Side-chain requirements of a minibinder against a Campylobacterales acyl carrier protein

The site on this acyl carrier protein from Campylobacterales posed two chemical problems. A helical surface rich in aromatic and aliphatic side chains called for a close nonpolar fit, while an adjoining helix end and loop presented backbone groups and an asparagine, which are costly to bury without hydrogen-bond partners.

Target sequence: MTRLEFDKKIKELDLTRKTFAEIANVSYSGISTNWKDDKEIPSWVEPFLYYYEKSKTFDTFLSAIEKYKDKD

Starting binder sequence: SNEEIEKKAKKVDKAIEKLENSELKDAEKLIEETLELVEDLLKEIEKEIKEAKKNGESNSVLRSYKLAKLYYKQKFADAFAVIFKRLKNQ

The two are predicted to dock like this:
């Protein structure tokens, strides 16, 4: 995953570099310093964003189920 | 504990397999049972995240727990989508 692809993907997910850093437990300054166009982005990042995106569907589904259980 | 997470994750995996192989008449009950197991697993993982933060564990450790949460959320959502597709094909 390139730096350009990373920045595009987090924007699509309504994330900033700061919020991504909080979610993924990575240093915000480390992103700015080490994740540049001429350096490799860590290999765990792409699958992390993939599962983050897919997990949003679960959150929506869970909310719907909980409302139906409560309403009876 | 990591052992408790592993035990609960195995229960979730077995429940998802059972759900995916189930007859449609049983699907609603199995969805509910599987969701309870997933929520129990997610609570255990969140407990470990809080303890890891308290103990000063590395960012890599915390990230691994968070990835496990995302993985099982996605796994359940995919299993539900499979069941819904089967209902439409009946």
């Amino acid at each position: 995953m390139t730096r350009l692809e990373f920045d595009k993907k987090i924007k699509e997910l309504d994330l900033t570099r700061k919020t991504f850093a909080e979610i993924a437990n990575v240093s915000y300054s480390g992103i700015s310093t080490n994740w540049k166009d001429d350096k490799e982005i860590p290999s765990w990042v792409e699958p992390f964003l993939y599962y983050y995106e897919k997990s949003k569907t679960f959150d929506t589904f869970l909310s719907a189920i909980e409302k139906y259980k409560d309403k009876d | 504990s990591n052992e408790e997470i592993e035990k609960k994750a195995k229960k979730v995996d077995k429940a998802i397999e059972k759900l995916e192989n189930s007859e449609l008449k049983d699907a609603e009950k199995l969805i509910e049972e599987t969701l309870e197991l997933v929520e129990d697993l997610l609570k255990e993982i969140e407990k470990e995240i809080k303890e890891a933060k308290k103990n000063g564990e590395s960012n890599s450790v915390l990230r691994s727990y968070k990835l496990a949460k995302l993985y099982y959320k996605q796994k359940f959502a995919d299993a539900f989508a499979v069941i819904f597709k089967r209902l439409k094909n009946q």

The 90-residue binder met the site mainly through helix 3, with support from helix 2. All structures were computed, and every statement about binding was deduced from them without measurement. Each trial mutated the reference, meaning the best design up to that point, and was compared with it. Mutations were carried forward only where stated.

Trial 1. N59H replaced a helix 3 asparagine that rested against N25 in the target's loop. Scored against the target, the variant showed a predicted loss in affinity. No reliable bound arrangement emerged, possibly because the larger imidazole fitted poorly beside the loop.

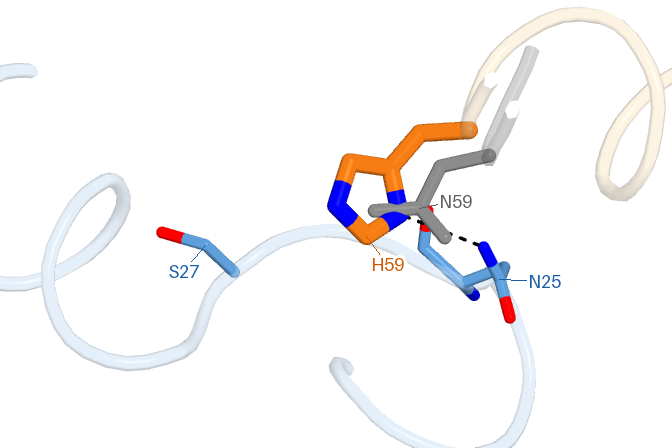
Binder mutation N59H, with the old side chain in gray, the new one in orange and target N25 and S27 in blue. Only one of the repeated predictions is pictured each time, with dashes for its possible hydrogen bonds; the text follows the consensus of the predictions, so the two can differ.

Trial 2. L70W enlarged a helix 3 leucine seated among target F48, Y51, Y52 and S55. Predicted binding went down. The binder could not be placed with confidence, which suggested that this aromatic hollow did not readily admit an indole.

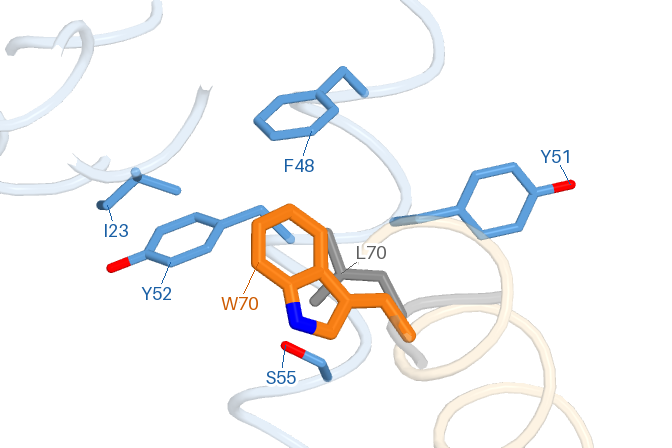
L70W with target I23, F48, Y51, Y52 and S55.

Trial 3. L62I altered a helix 3 leucine lying against target N25. With it adopted, the target was expected to be held more tightly, and the variant became the reference. I62 kept the contact, and binder N59 gained a hydrogen bond to N25. Moving the branch point may have let the neighboring amides align better.

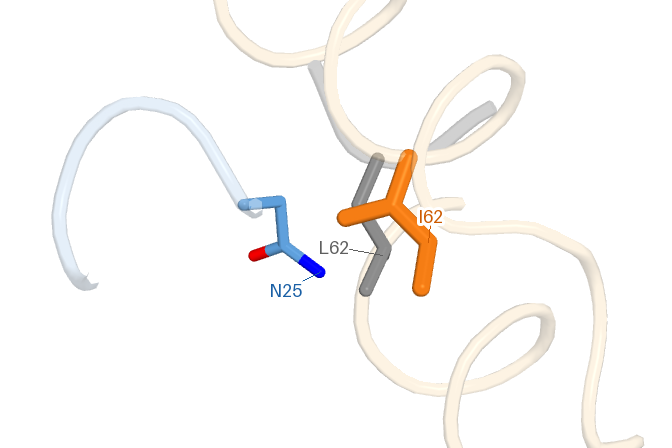
L62I beside target N25.

Trial 4. R63K exchanged a helix 3 arginine that hydrogen-bonded to the backbone of target A24 and N25 and lay against A24, W44 and F48. The computed result was a large loss in affinity. No dependable complex was obtained. Lysine kept the charge, so the flat guanidinium and its several hydrogen-bond donors were probably what was missing.

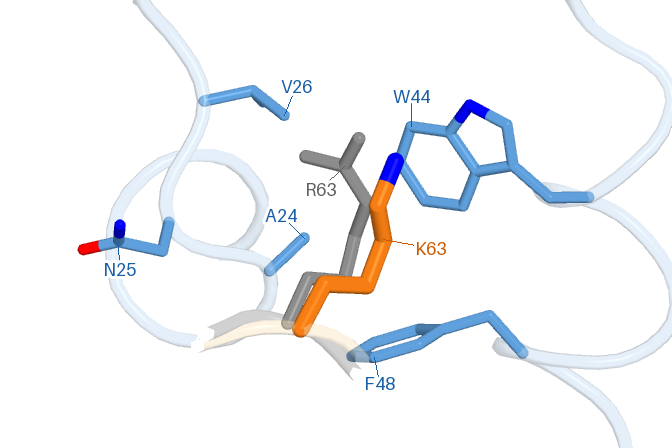
R63K with target A24, N25, V26, W44 and F48.

Trial 5. R63P put proline in place of the same arginine, which bridged the target's backbone and its W44 and F48 rings. Modelled binding fell sharply, and the binder's position became uncertain. Proline donates no hydrogen bonds and may also have distorted helix 3.

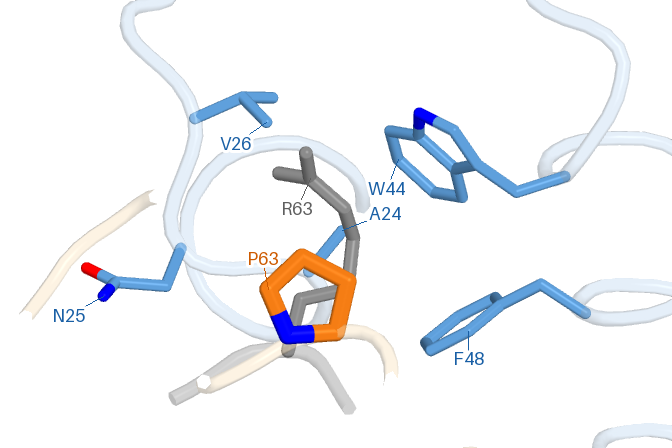
R63P with target A24, N25, V26, W44 and F48.

Trial 6. K66W and Q74L were made together on helix 3. Binder K66 had hydrogen-bonded to target N25 and the backbone of E22 and I23, while Q74 had touched target Y51 and K54. The target was predicted to be held far more weakly, with no credible bound geometry. Loss of the lysine's bonds was a plausible cause, but the two mutations were not separated.

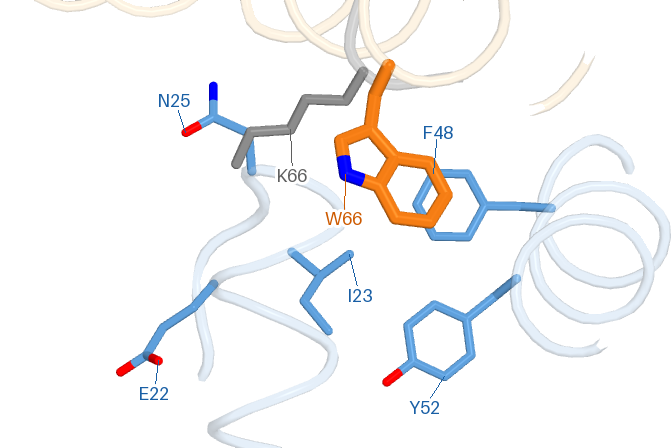
K66W with target E22, I23, N25, F48 and Y52.

Trial 7. N59T replaced the asparagine that now both touched and hydrogen-bonded to target N25. The variant registered a large loss in computed affinity, and its contacts could not be assigned. Threonine and histidine are both polar, so this position seemed to need the particular reach and geometry of asparagine.

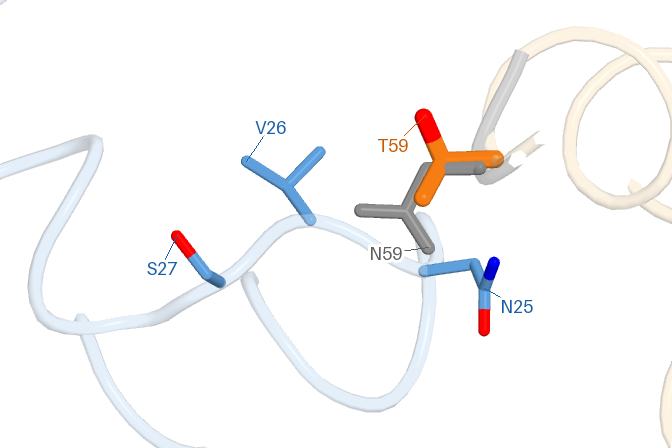
N59T beside target N25, V26 and S27.

Trial 8. Y71K and F80L removed two aromatic rings from helix 3, the first against target Y51 and the second against target F61 and I65. Predicted binding went up, and both mutations entered the reference. K71 still met Y51, and L80 retained only F61. Binder F76 gained a contact with target F61, while binder A77 lost one. The smaller leucine may have allowed repacking around that ring, although neither mutation could be credited alone.

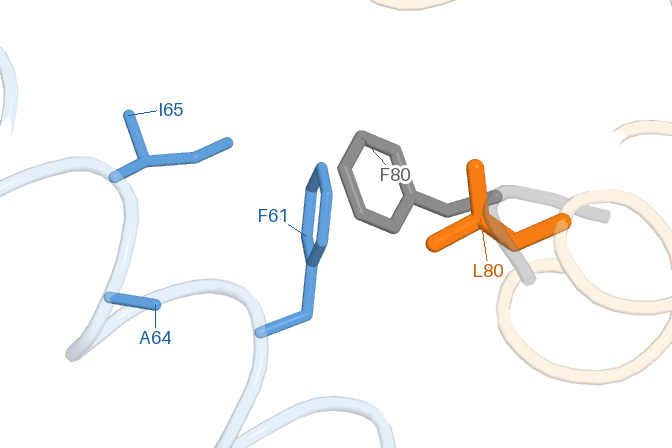
F80L with target F61, A64 and I65.

Trial 9. R63V substituted a short, branched side chain for the arginine spanning target A24, N25, W44 and F48. A much weaker hold on the target was predicted. The model gave no trustworthy placement, presumably because valine could neither reach the rings nor bond to the target's backbone.

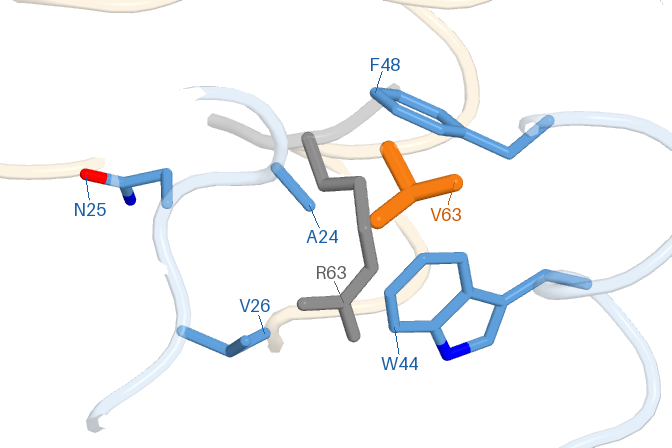
R63V with target A24, N25, V26, W44 and F48.

Trial 10. L70N introduced an amide where leucine had nestled among target F48, Y51, Y52 and S55. The outcome was a large predicted loss in affinity, and the interface was left undefined. Asparagine roughly resembles leucine in outline, so the cost of burying a polar group was a likely contributor.

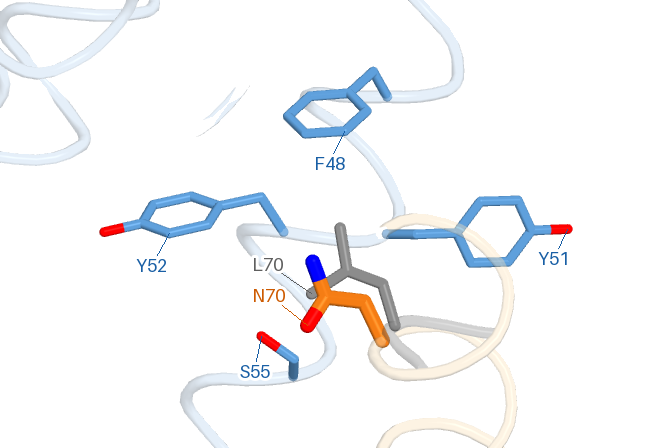
L70N with target F48, Y51, Y52 and S55.

Trial 11. K53T changed a helix 2 lysine that only grazed target N25. Computed binding stayed about level, and the reference was kept. T53 made no persistent contact with the target, consistent with a peripheral position that contributed little.

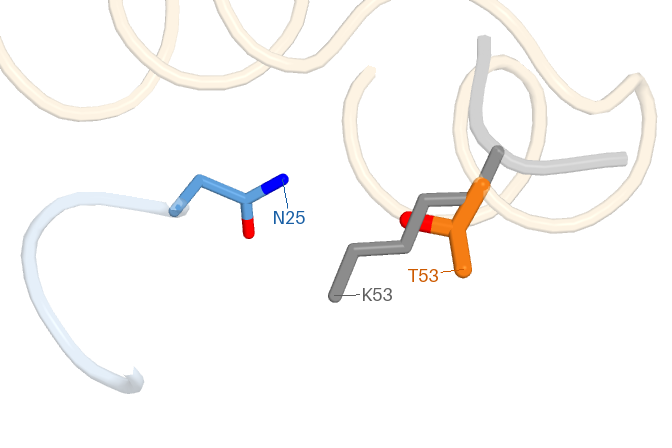
K53T and target N25.

Trial 12. L70G removed the side chain lodged among target F48, Y51, Y52 and S55. The target was expected to be held much more weakly. No convincing complex was found. Glycine probably left the hollow empty and may have loosened the helix.

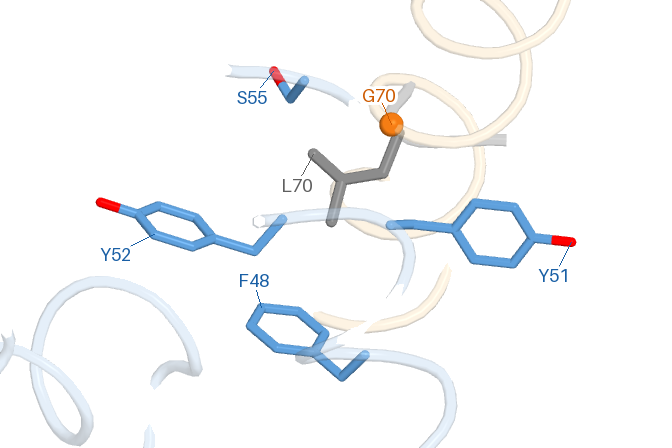
L70G with target F48, Y51, Y52 and S55.

Trial 13. L70I swapped the leucine in that aromatic hollow for its isomer. The variant showed a large loss in modelled affinity and could not be positioned reliably. Because size and nonpolar character were conserved, the result pointed to a need for leucine's shape, with its branch farther from the backbone.

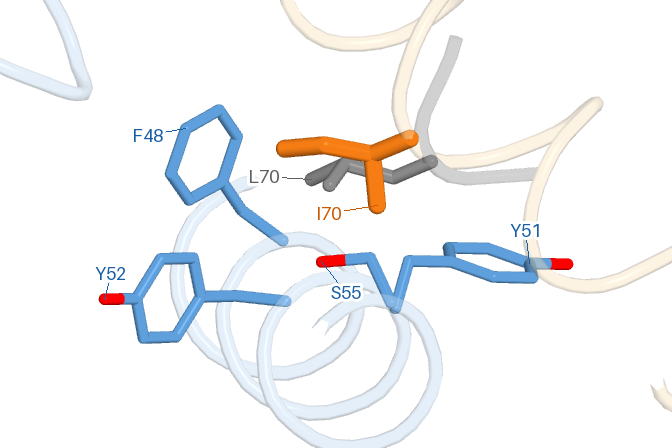
L70I with target F48, Y51, Y52 and S55.

Trial 14. R63I placed a hydrocarbon side chain where arginine had bonded to the backbone of target A24 and N25 and touched W44 and F48. Predicted binding dropped steeply, leaving no well-defined interface. As with lysine, proline and valine, the replacement apparently lacked arginine's combination of reach, flat surface and multiple donors.

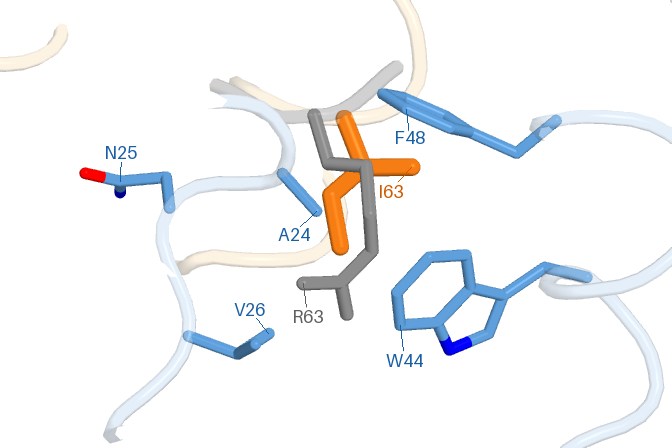
R63I with target A24, N25, V26, W44 and F48.

Trial 15. Q74V shortened the helix 3 glutamine that lay against target Y51 and K54. The target was predicted to be held more tightly, and the variant became the reference. V74 kept both contacts and added target S55, which binder L70 ceased to touch. A compact nonpolar group may have suited the tyrosine ring and lysine methylenes without the cost of desolvating an amide.

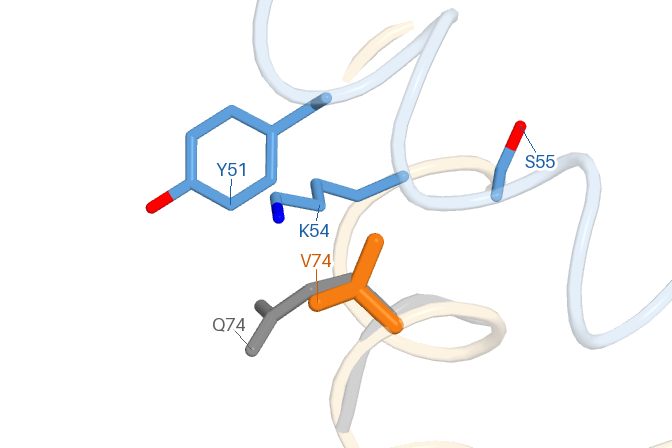
Q74V with target Y51, K54 and S55.

Trial 16. L42K placed a charge on helix 2 where leucine had leaned on target F58. The calculation indicated a loss in affinity. K42 only brushed that ring. Binder A77 and F84 picked up contacts with target F58 and F61, respectively, while binder F76 lost F61. These shifts apparently did not make up for the leucine's nonpolar cover.

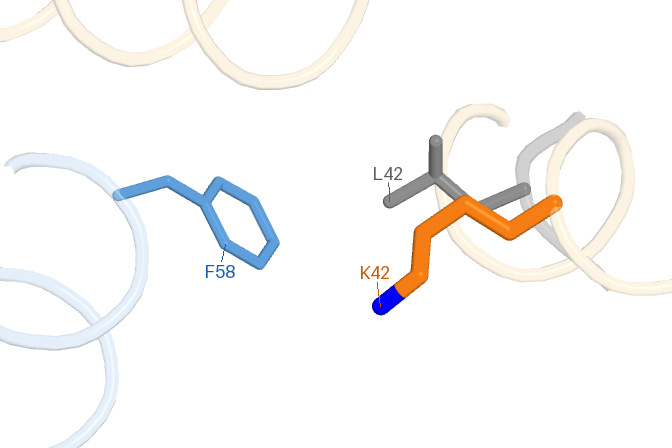
L42K beside target F58.

Trial 17. K66Q neutralized the lysine that touched target I23 and hydrogen-bonded to N25 and the backbone of E22 and I23. Predicted binding went down greatly. Q66 lost all of these contacts and rested against target F48 instead. The shorter, uncharged amide was probably a poor substitute for an ammonium group at the carbonyl-rich end of a target helix.

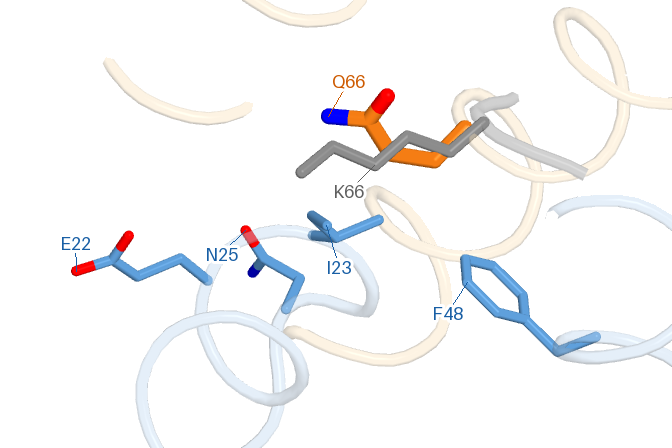
K66Q with target E22, I23, N25 and F48.

The best design overall was the reference established in trial 15, carrying L62I, Y71K, Q74V and F80L. It was predicted to bind far better than the starting design, and its interface was modelled with confidence.

Final binder sequence: SNEEIEKKAKKVDKAIEKLENSELKDAEKLIEETLELVEDLLKEIEKEIKEAKKNGESNSVIRSYKLAKLKYKVKFADALAVIFKRLKNQ

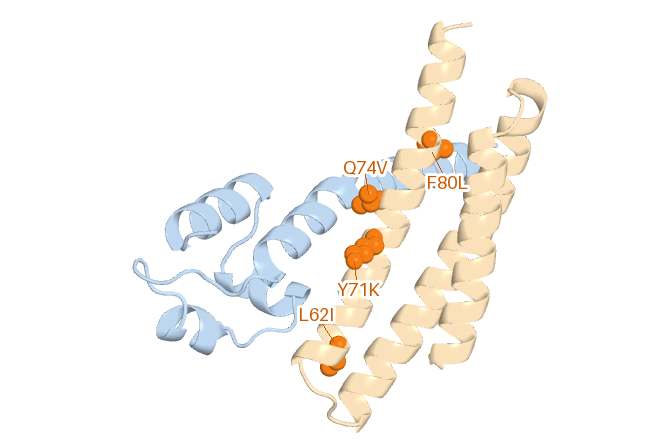
The final complex, with the target in pale blue, the binder in pale orange and the side chains that differ from the start as orange spheres.

At the polar end of the site, the predictions favored three specific hydrogen-bonding side chains on the binder: asparagine at 59 for target N25, arginine at 63 for the backbone of target A24 and N25 and the nearby rings, and lysine at 66 for the backbone of target E22 and I23. Beside them, isoleucine was preferred to leucine at binder position 62.

Along the target's helical surface, the predictions favored closely fitted nonpolar groups: leucine at 70 among target F48, Y51 and Y52, valine at 74 against target Y51, K54 and S55, and leucine at 42 on target F58. Lysine at 71 and leucine at 80 were preferred as a pair to the original aromatics. The changes to avoid were a charge at 42, a different size, polarity or branching at 70, and replacement of the hydrogen-bonding residues at 59, 63 and 66, even by side chains of similar charge or polarity.